# Antibody Fv designs against Mpal_1084

The target is UPF0212 protein Mpal_1084 from Methanosphaerula palustris: MPDYMVTLESAWIIKDVKTMDDAISIAIGEAGKRLNPAAKYVEIETGMMVCPLCNKALNCAVVVANTALVGLTLQMKVFRAESEEHAVRIAKSVIGKALRDVPLNVQDVQEL

The starting heavy (HC) and light (LC) chains, each numbered sequentially: VH: QITLKESGPTLVKPTQTLTLTCTVSGFPLILLNVHWIRQPPGKALEWLGVIKKSGLTYYNAAFMSRLTITKDNSKNQVVLTMNNMDPVDTATYYCARLVDLFHKEVYWGQGTLVTVSS VL: DIQMTQSPSSLSASVGDRVTITCKASQDVRIFLAWYQQKPGKAPKLLIYDAKKLQTGVPDRFSGSGYGTDFTFTISSLQPEDIATYFCQQTLDKRRTFGQGTKLEIK

Backbone model:
Amino acid sequence: MPDYMVTLESAWIIKDVKTMDDAISIAIGEAGKRLNPAAKYVEIETGMMVCPLCNKALNCAVVVANTALVGLTLQMKVFRAESEEHAVRIAKSVIGKALRDVPLNVQDVQEL
Amino acid sequence: QITLKESGPTLVKPTQTLTLTCTVSGFPLILLNVHWIRQPPGKALEWLGVIKKSGLTYYNAAFMSRLTITKDNSKNQVVLTMNNMDPVDTATYYCARLVDLFHKEVYWGQGTLVTVSS
Amino acid sequence: DIQMTQSPSSLSASVGDRVTITCKASQDVRIFLAWYQQKPGKAPKLLIYDAKKLQTGVPDRFSGSGYGTDFTFTISSLQPEDIATYFCQQTLDKRRTFGQGTKLEIK
């Protein structure tokens, strides 16, 4: 059975921040903390989303009224899945359980 | 264009604490996982630990009791602290960005030789 | 921790020879293995990642194969500039581990 790389996008709402840099730092830190139990058993990596308009990662965060929206990419290796659809279900279940209040969309699935 | 450079003392006495700083240039540290690796003269590479983008750390079990890695994203600096140095800890110490899930570009610092002797 | 065992520890070969180095993992690392070349006084240079994929700019005389626990690194026709120490590294676990190295010399 093949292995898959599943890429999710995630939206993070960060309150009480004044700068994009602080919002990004908080979002990445919180993602790491919440995903750490799952990351013990499966490889998960967090990164910034690339802005589709300017291709700059750091521009996928915006601050308005001391509240930020930060886009993070979540990448998970899924071993020995039956299909791409099966790999997606596994990744959404594992990451969704850890990040219940974080909106997630599938961005990409690649066989490894 | 990412560069990493190790700095700190080159001579340490036994039992003292080693502190090394890795300064990252050309890319924001908040977006990097930074590893520390050492190599005793003429010997194999030894992985010491990593500090992830999130600030989470993972260490080689052989060094966990005396090793700490911290960072300051605003200074683009990662700091290695190793307690109770012994002459067997004499090595070249590197900081590096290694292969991860999606990034296959690898960058090593030039290394700094740390000698532990009386 | 995942232990990586390389063999041989040193190797002597002639220019033009096929050189083979092996690396064994203490547990299944699937494809997640890298090979490095290190010349004296220099930091290691990545040659191969994910068991068989060549890094950009690496000559095609270098190759890798294997899956799971048993991996092979090959130089198809040894060149004088290939004198170096070669290391494997597992990249499955965030706690990276290196093989002990293979010193390659020209006869």

All structures and binding changes here are computed predictions, not laboratory measurements.

## HC K53→Y + HC L56→S + LC R30→K

What follows from two new hydroxyls in CDR-H2 and a lysine in CDR-L1?

The design is a far poorer predicted binder. Originally, HC K53 forms a salt bridge with target E45, HC L56 lies against target G32 and N36, and LC R30 pairs with target D3. The mutant cannot be placed reliably, leaving the cause unclear. The starting design remains the reference.

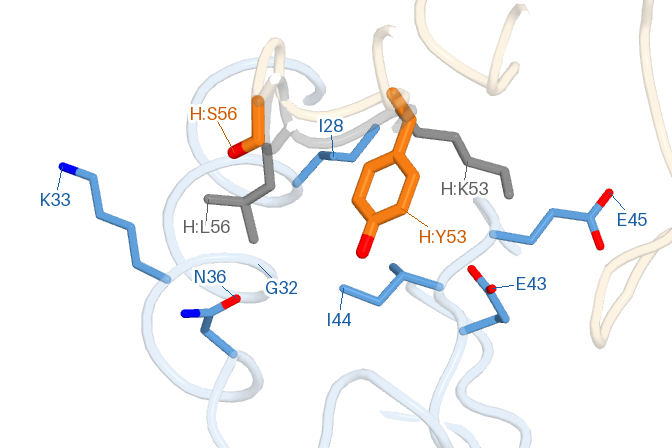
HC K53→Y + HC L56→S, old side chains gray and new orange, with target residues including G32, N36 and E45 in blue. Here and below, any dashes link polar atoms that lie close in one sampled model; the description keeps to bonds found in a majority of the models.

## HC K52→Q + HC K53→S + HC F102→V

What if CDR-H2 gives up two lysines and CDR-H3 an aromatic ring?

This is expected to reduce affinity sharply and is not kept. HC K52 has no stable partner, so the likelier costs are the HC K53 salt bridge and the HC F102 ring against target M5 and Q75. No dependable pose confirms this.

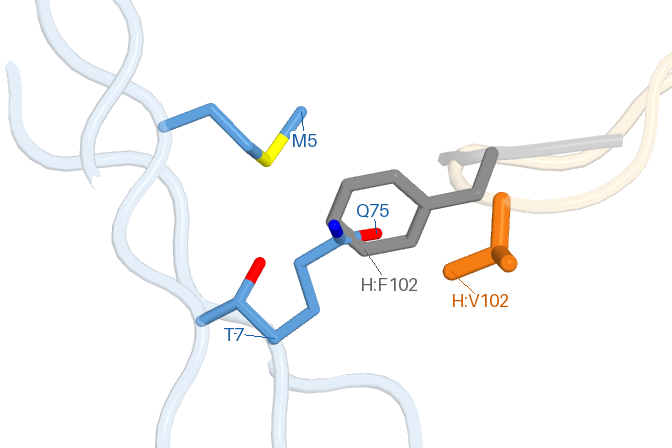
HC F102→V with target M5, T7 and Q75.

## HC K52→N + HC L101→K + HC F102→H

How does a more polar CDR-H3 fare alongside an asparagine in CDR-H2?

It is computed to be highly unfavorable, and the reference stands. HC L101 rests against target K77, which a lysine might repel, while histidine may pack less well than HC F102. Both are inferences, as the new pose is uncertain.

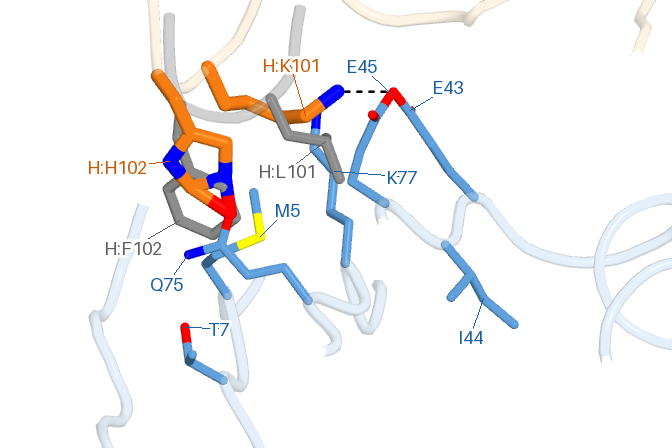
HC L101→K + HC F102→H with target M5, Q75 and K77.

## HC T57→K + HC V99→P + HC V106→T

What comes of adding a CDR-H2 charge and replacing two CDR-H3 valines?

Predicted binding is about the same, so the reference stays. None of these positions consistently touches the target before or after, which probably explains the tolerance.

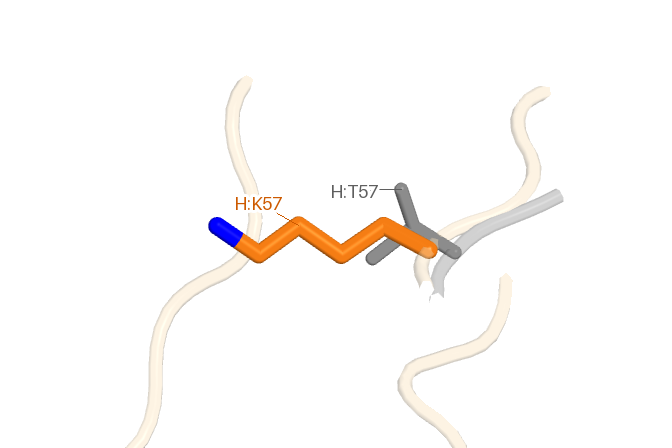
HC T57→K, with no target residue near enough to show.

## HC K52→N + LC R30→M + LC L92→H

What happens when the CDR-H2 asparagine joins a CDR-L1 methionine and a CDR-L3 histidine?

This design is expected to be a much stronger binder and becomes the reference. LC R30 pairs with target D3 but sits near the similarly charged target R80; neutral methionine instead lies against target D3, K77 and F79. LC H92 retains leucine's contact with target F79 and adds hydrogen bonds to target K77. HC N52 finds no stable partner, so the LC mutations plausibly matter more, though neither is isolated.

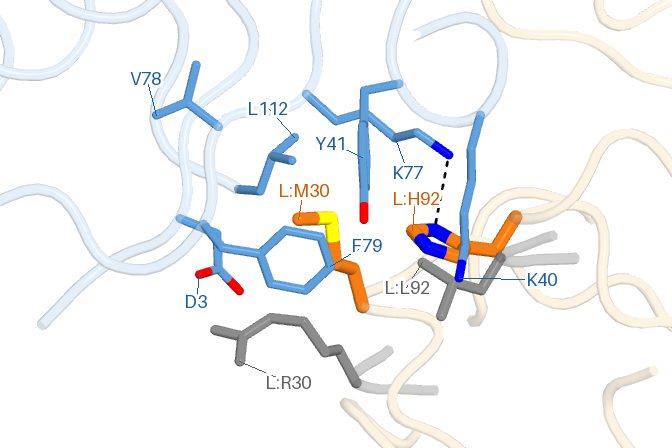
LC R30→M + LC L92→H with target D3, K77 and F79.

## HC L56→N + LC M30→R + LC H92→L

What if both LC positions revert while a CDR-H2 leucine turns polar?

The combination is predicted to diminish binding greatly and is dropped. No trustworthy pose emerges. Giving up the LC H92 hydrogen bonds, LC M30 packing or the HC L56 contact with target G32 and N36 could each contribute.

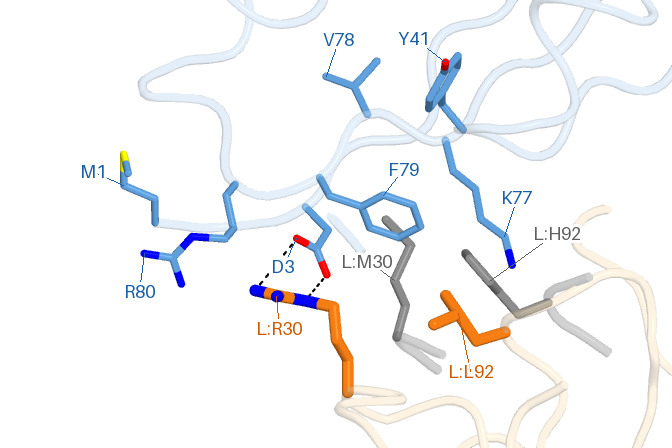
LC M30→R + LC H92→L with target D3, K77, F79 and R80.

## LC M30→R + LC H92→F + LC K94→P

How does the CDR-L1 arginine do with phenylalanine and proline in CDR-L3?

The design is expected to be a weaker binder, so the reference holds. Arginine regains target D3 but again approaches target R80. LC F92 keeps the backbone hydrogen bond to target K77 but lacks histidine's additional one. LC P94 touches target K40, replacing lysine's salt bridge to target E43. Their effects cannot be separated here.

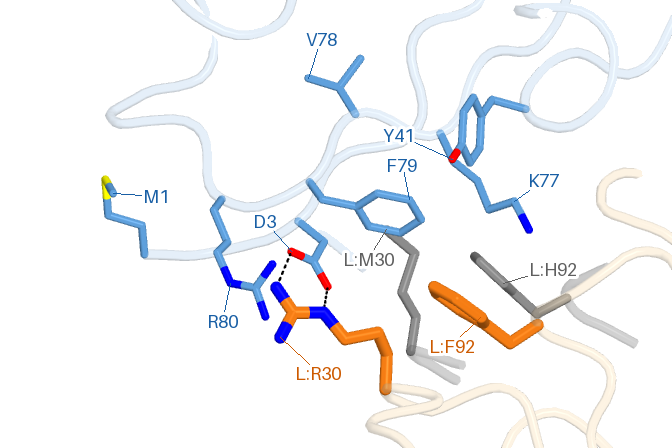
LC M30→R + LC H92→F with target D3, K77, F79 and R80.

## HC P28→S + HC D100→N + HC L101→G

What if CDR-H1 loses a proline while CDR-H3 sheds charge and bulk?

The result is a slightly better predicted binder and the new reference. HC N100 settles against target E43, which aspartate only grazes, perhaps because repulsion is relieved. HC G101 trades leucine's packing against target M5, E43, Q75 and K77 for a backbone hydrogen bond to Q75. HC position 28 makes no lasting contact either way.

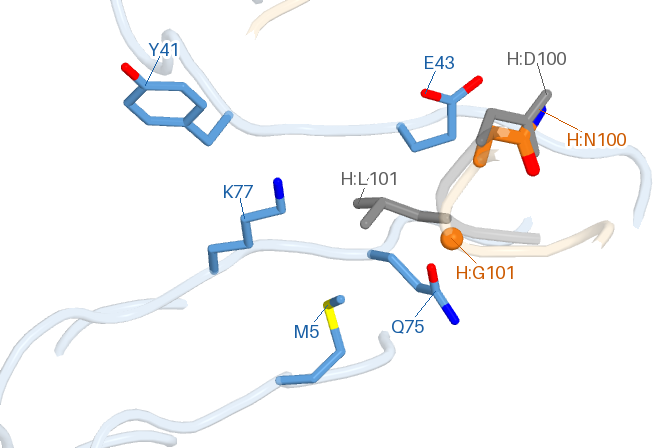
HC D100→N + HC L101→G with target E43, Q75 and K77.

## LC M30→R + LC H92→F + LC K94→N

On this reference, what do the LC arginine and phenylalanine do alongside a CDR-L3 asparagine?

They are computed to be roughly neutral and are not adopted. The hydrogen bonds from LC H92 to target K77 disappear, possibly offset by arginine's salt bridge to target D3 and a new hydrogen bond from HC N73 to target S25. LC position 94 only skims target K40 in both designs.

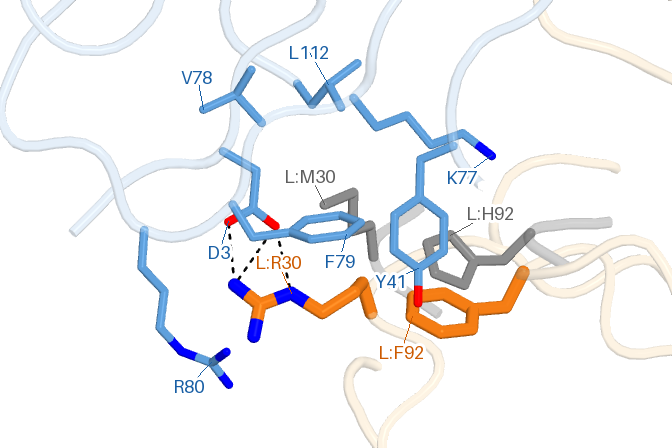
LC M30→R + LC H92→F with target D3, Y41, K77 and F79.

## LC T91→V

Does exchanging a hydroxyl for a methyl in CDR-L3 matter?

Expected affinity hardly moves, and threonine stays. Both side chains merely brush target K77. HC G101 loses its hydrogen bond to target Q75 without evident cost.

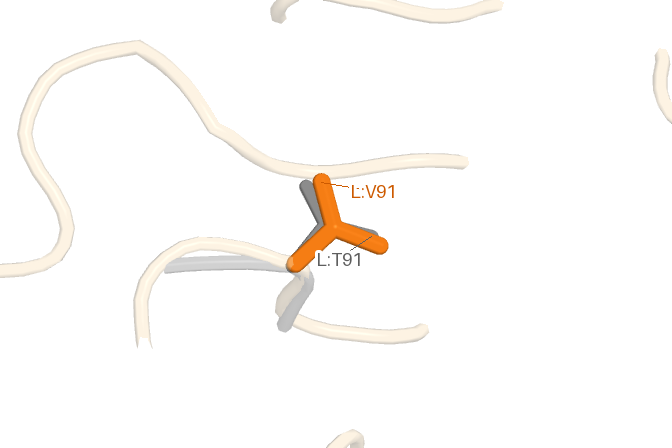
LC T91→V, with no target residue close enough to draw.

## HC H103→I + LC F32→L + LC H92→Y

What results from replacing one ring each in CDR-H3, CDR-L1 and CDR-L3?

The design is a comparable predicted binder, leaving the reference in place. The histidines' hydrogen bonds to target E45 and K77 vanish, and LC L32 touches target F79 in place of M5 and L112. The pose shifts, and new hydrogen bonds, from HC K53 to the target T46 backbone and HC N100 to target E45, may compensate.

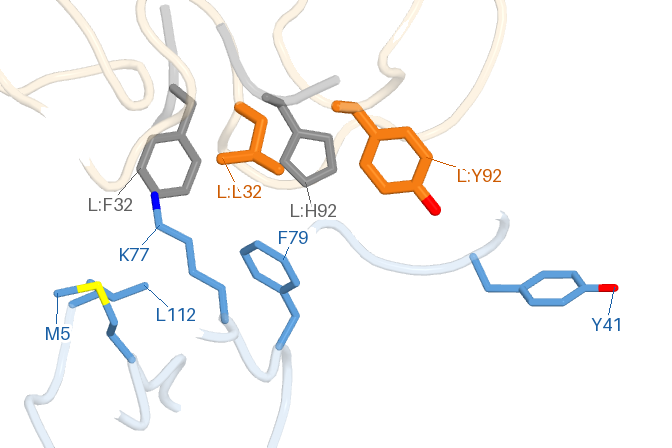
LC F32→L + LC H92→Y with target M5, Y41, K77 and F79.

## HC H103→K

What does a lysine alone do at this CDR-H3 position?

Modelled binding is essentially unchanged, so histidine remains. Despite its opposite charge, lysine scarcely reaches target E45. HC N100 takes over hydrogen bonding to that glutamate, possibly covering the loss.

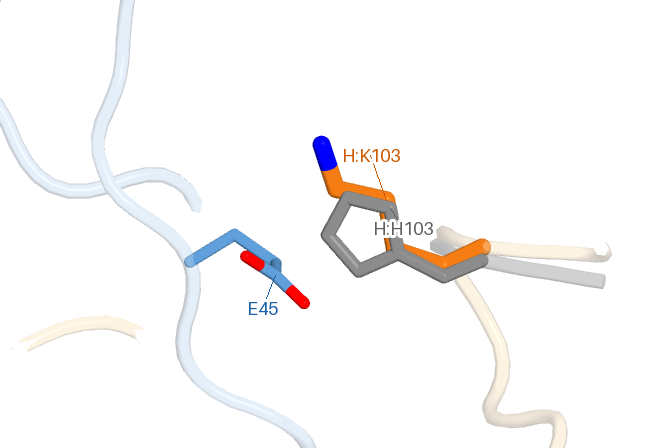
HC H103→K with target E45.

## HC K53→Y + HC L56→Q + HC Y58→N

How does CDR-H2 respond to a new tyrosine and two amides?

These mutations are computed to be strongly unfavorable and are discarded. In the reference, HC K53 bridges target E43 and E45 and hydrogen bonds to the target I44 backbone, while HC L56 and Y58 meet target N36. The mutant's placement is unreliable, but losing the positive charge is a plausible contributor.

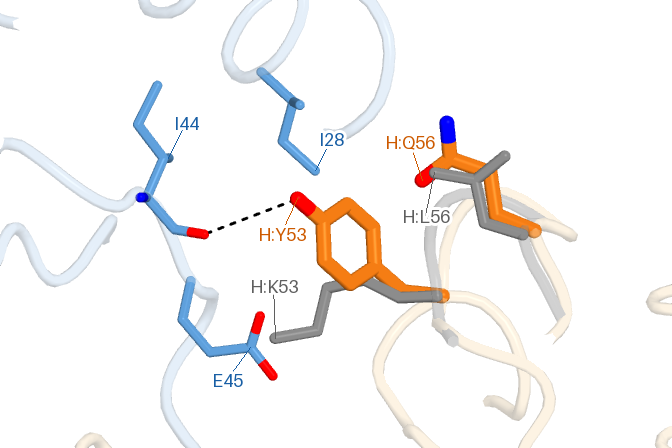
HC K53→Y + HC L56→Q with target I28, I44 and E45, the old binder overlaid on the new pose.

## LC K94→P

What does the CDR-L3 proline do by itself?

It is predicted to boost binding and is kept. Lysine makes only glancing contact with target K40 and V42, whereas proline nestles against K40, as HC Y58 now does. Loop stiffening and the removal of a like charge may help. The earlier setback involving this proline probably reflects its companion mutations or the different reference.

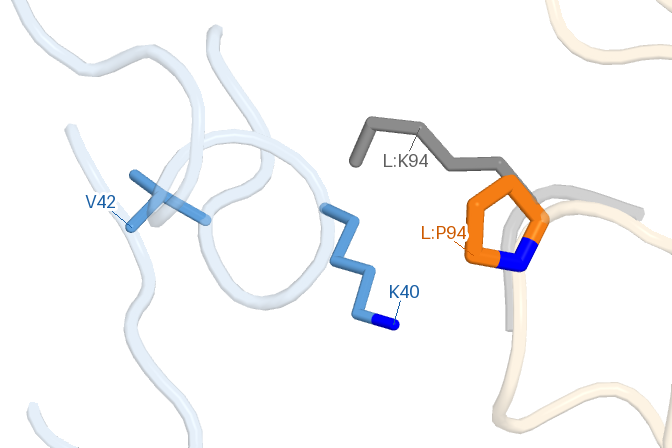
LC K94→P with target K40 and V42.

## What the target wants from a binder

The best design overall, a far better predicted binder than the start, carries HC P28→S + HC K52→N + HC D100→N + HC L101→G + LC R30→M + LC L92→H + LC K94→P: VH: QITLKESGPTLVKPTQTLTLTCTVSGFSLILLNVHWIRQPPGKALEWLGVINKSGLTYYNAAFMSRLTITKDNSKNQVVLTMNNMDPVDTATYYCARLVNGFHKEVYWGQGTLVTVSS VL: DIQMTQSPSSLSASVGDRVTITCKASQDVMIFLAWYQQKPGKAPKLLIYDAKKLQTGVPDRFSGSGYGTDFTFTISSLQPEDIATYFCQQTHDPRRTFGQGTKLEIK

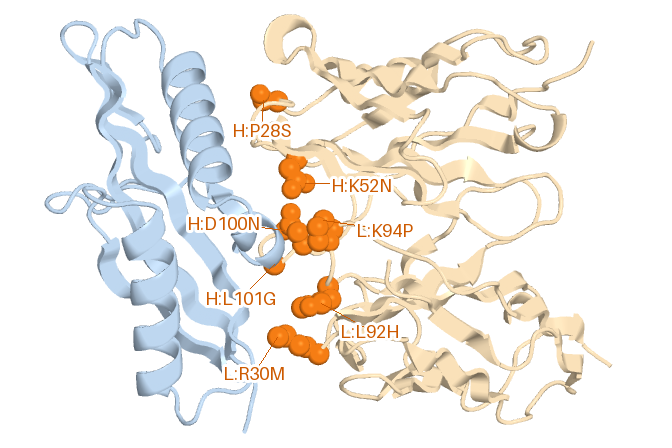
The final complex, target pale blue and binder pale orange, with side chains that differ from the start as orange spheres.

On the HC, the predictions favor a positive K53 facing target E43 and E45, a hydrophobic L56 against target G32 and N36, and an aromatic F102 on the strands around target Q75. Every design replacing any of these is a far poorer predicted binder, though none is mutated alone. Neutral N100 and small G101 belong to a mildly favorable set.

On the LC, the predictions favor P94 against target K40, the only gain traced to a single mutation. They also favor uncharged M30 with hydrogen-bonding H92 around target K77 and F79, although arginine at 30 and other aromatics at 92 are tolerated in some combinations.

Mutations at positions with little target contact seem to offer little unless they create new packing. Above all, the predictions argue against removing the HC K53 charge, making HC L56 polar or replacing the HC F102 ring.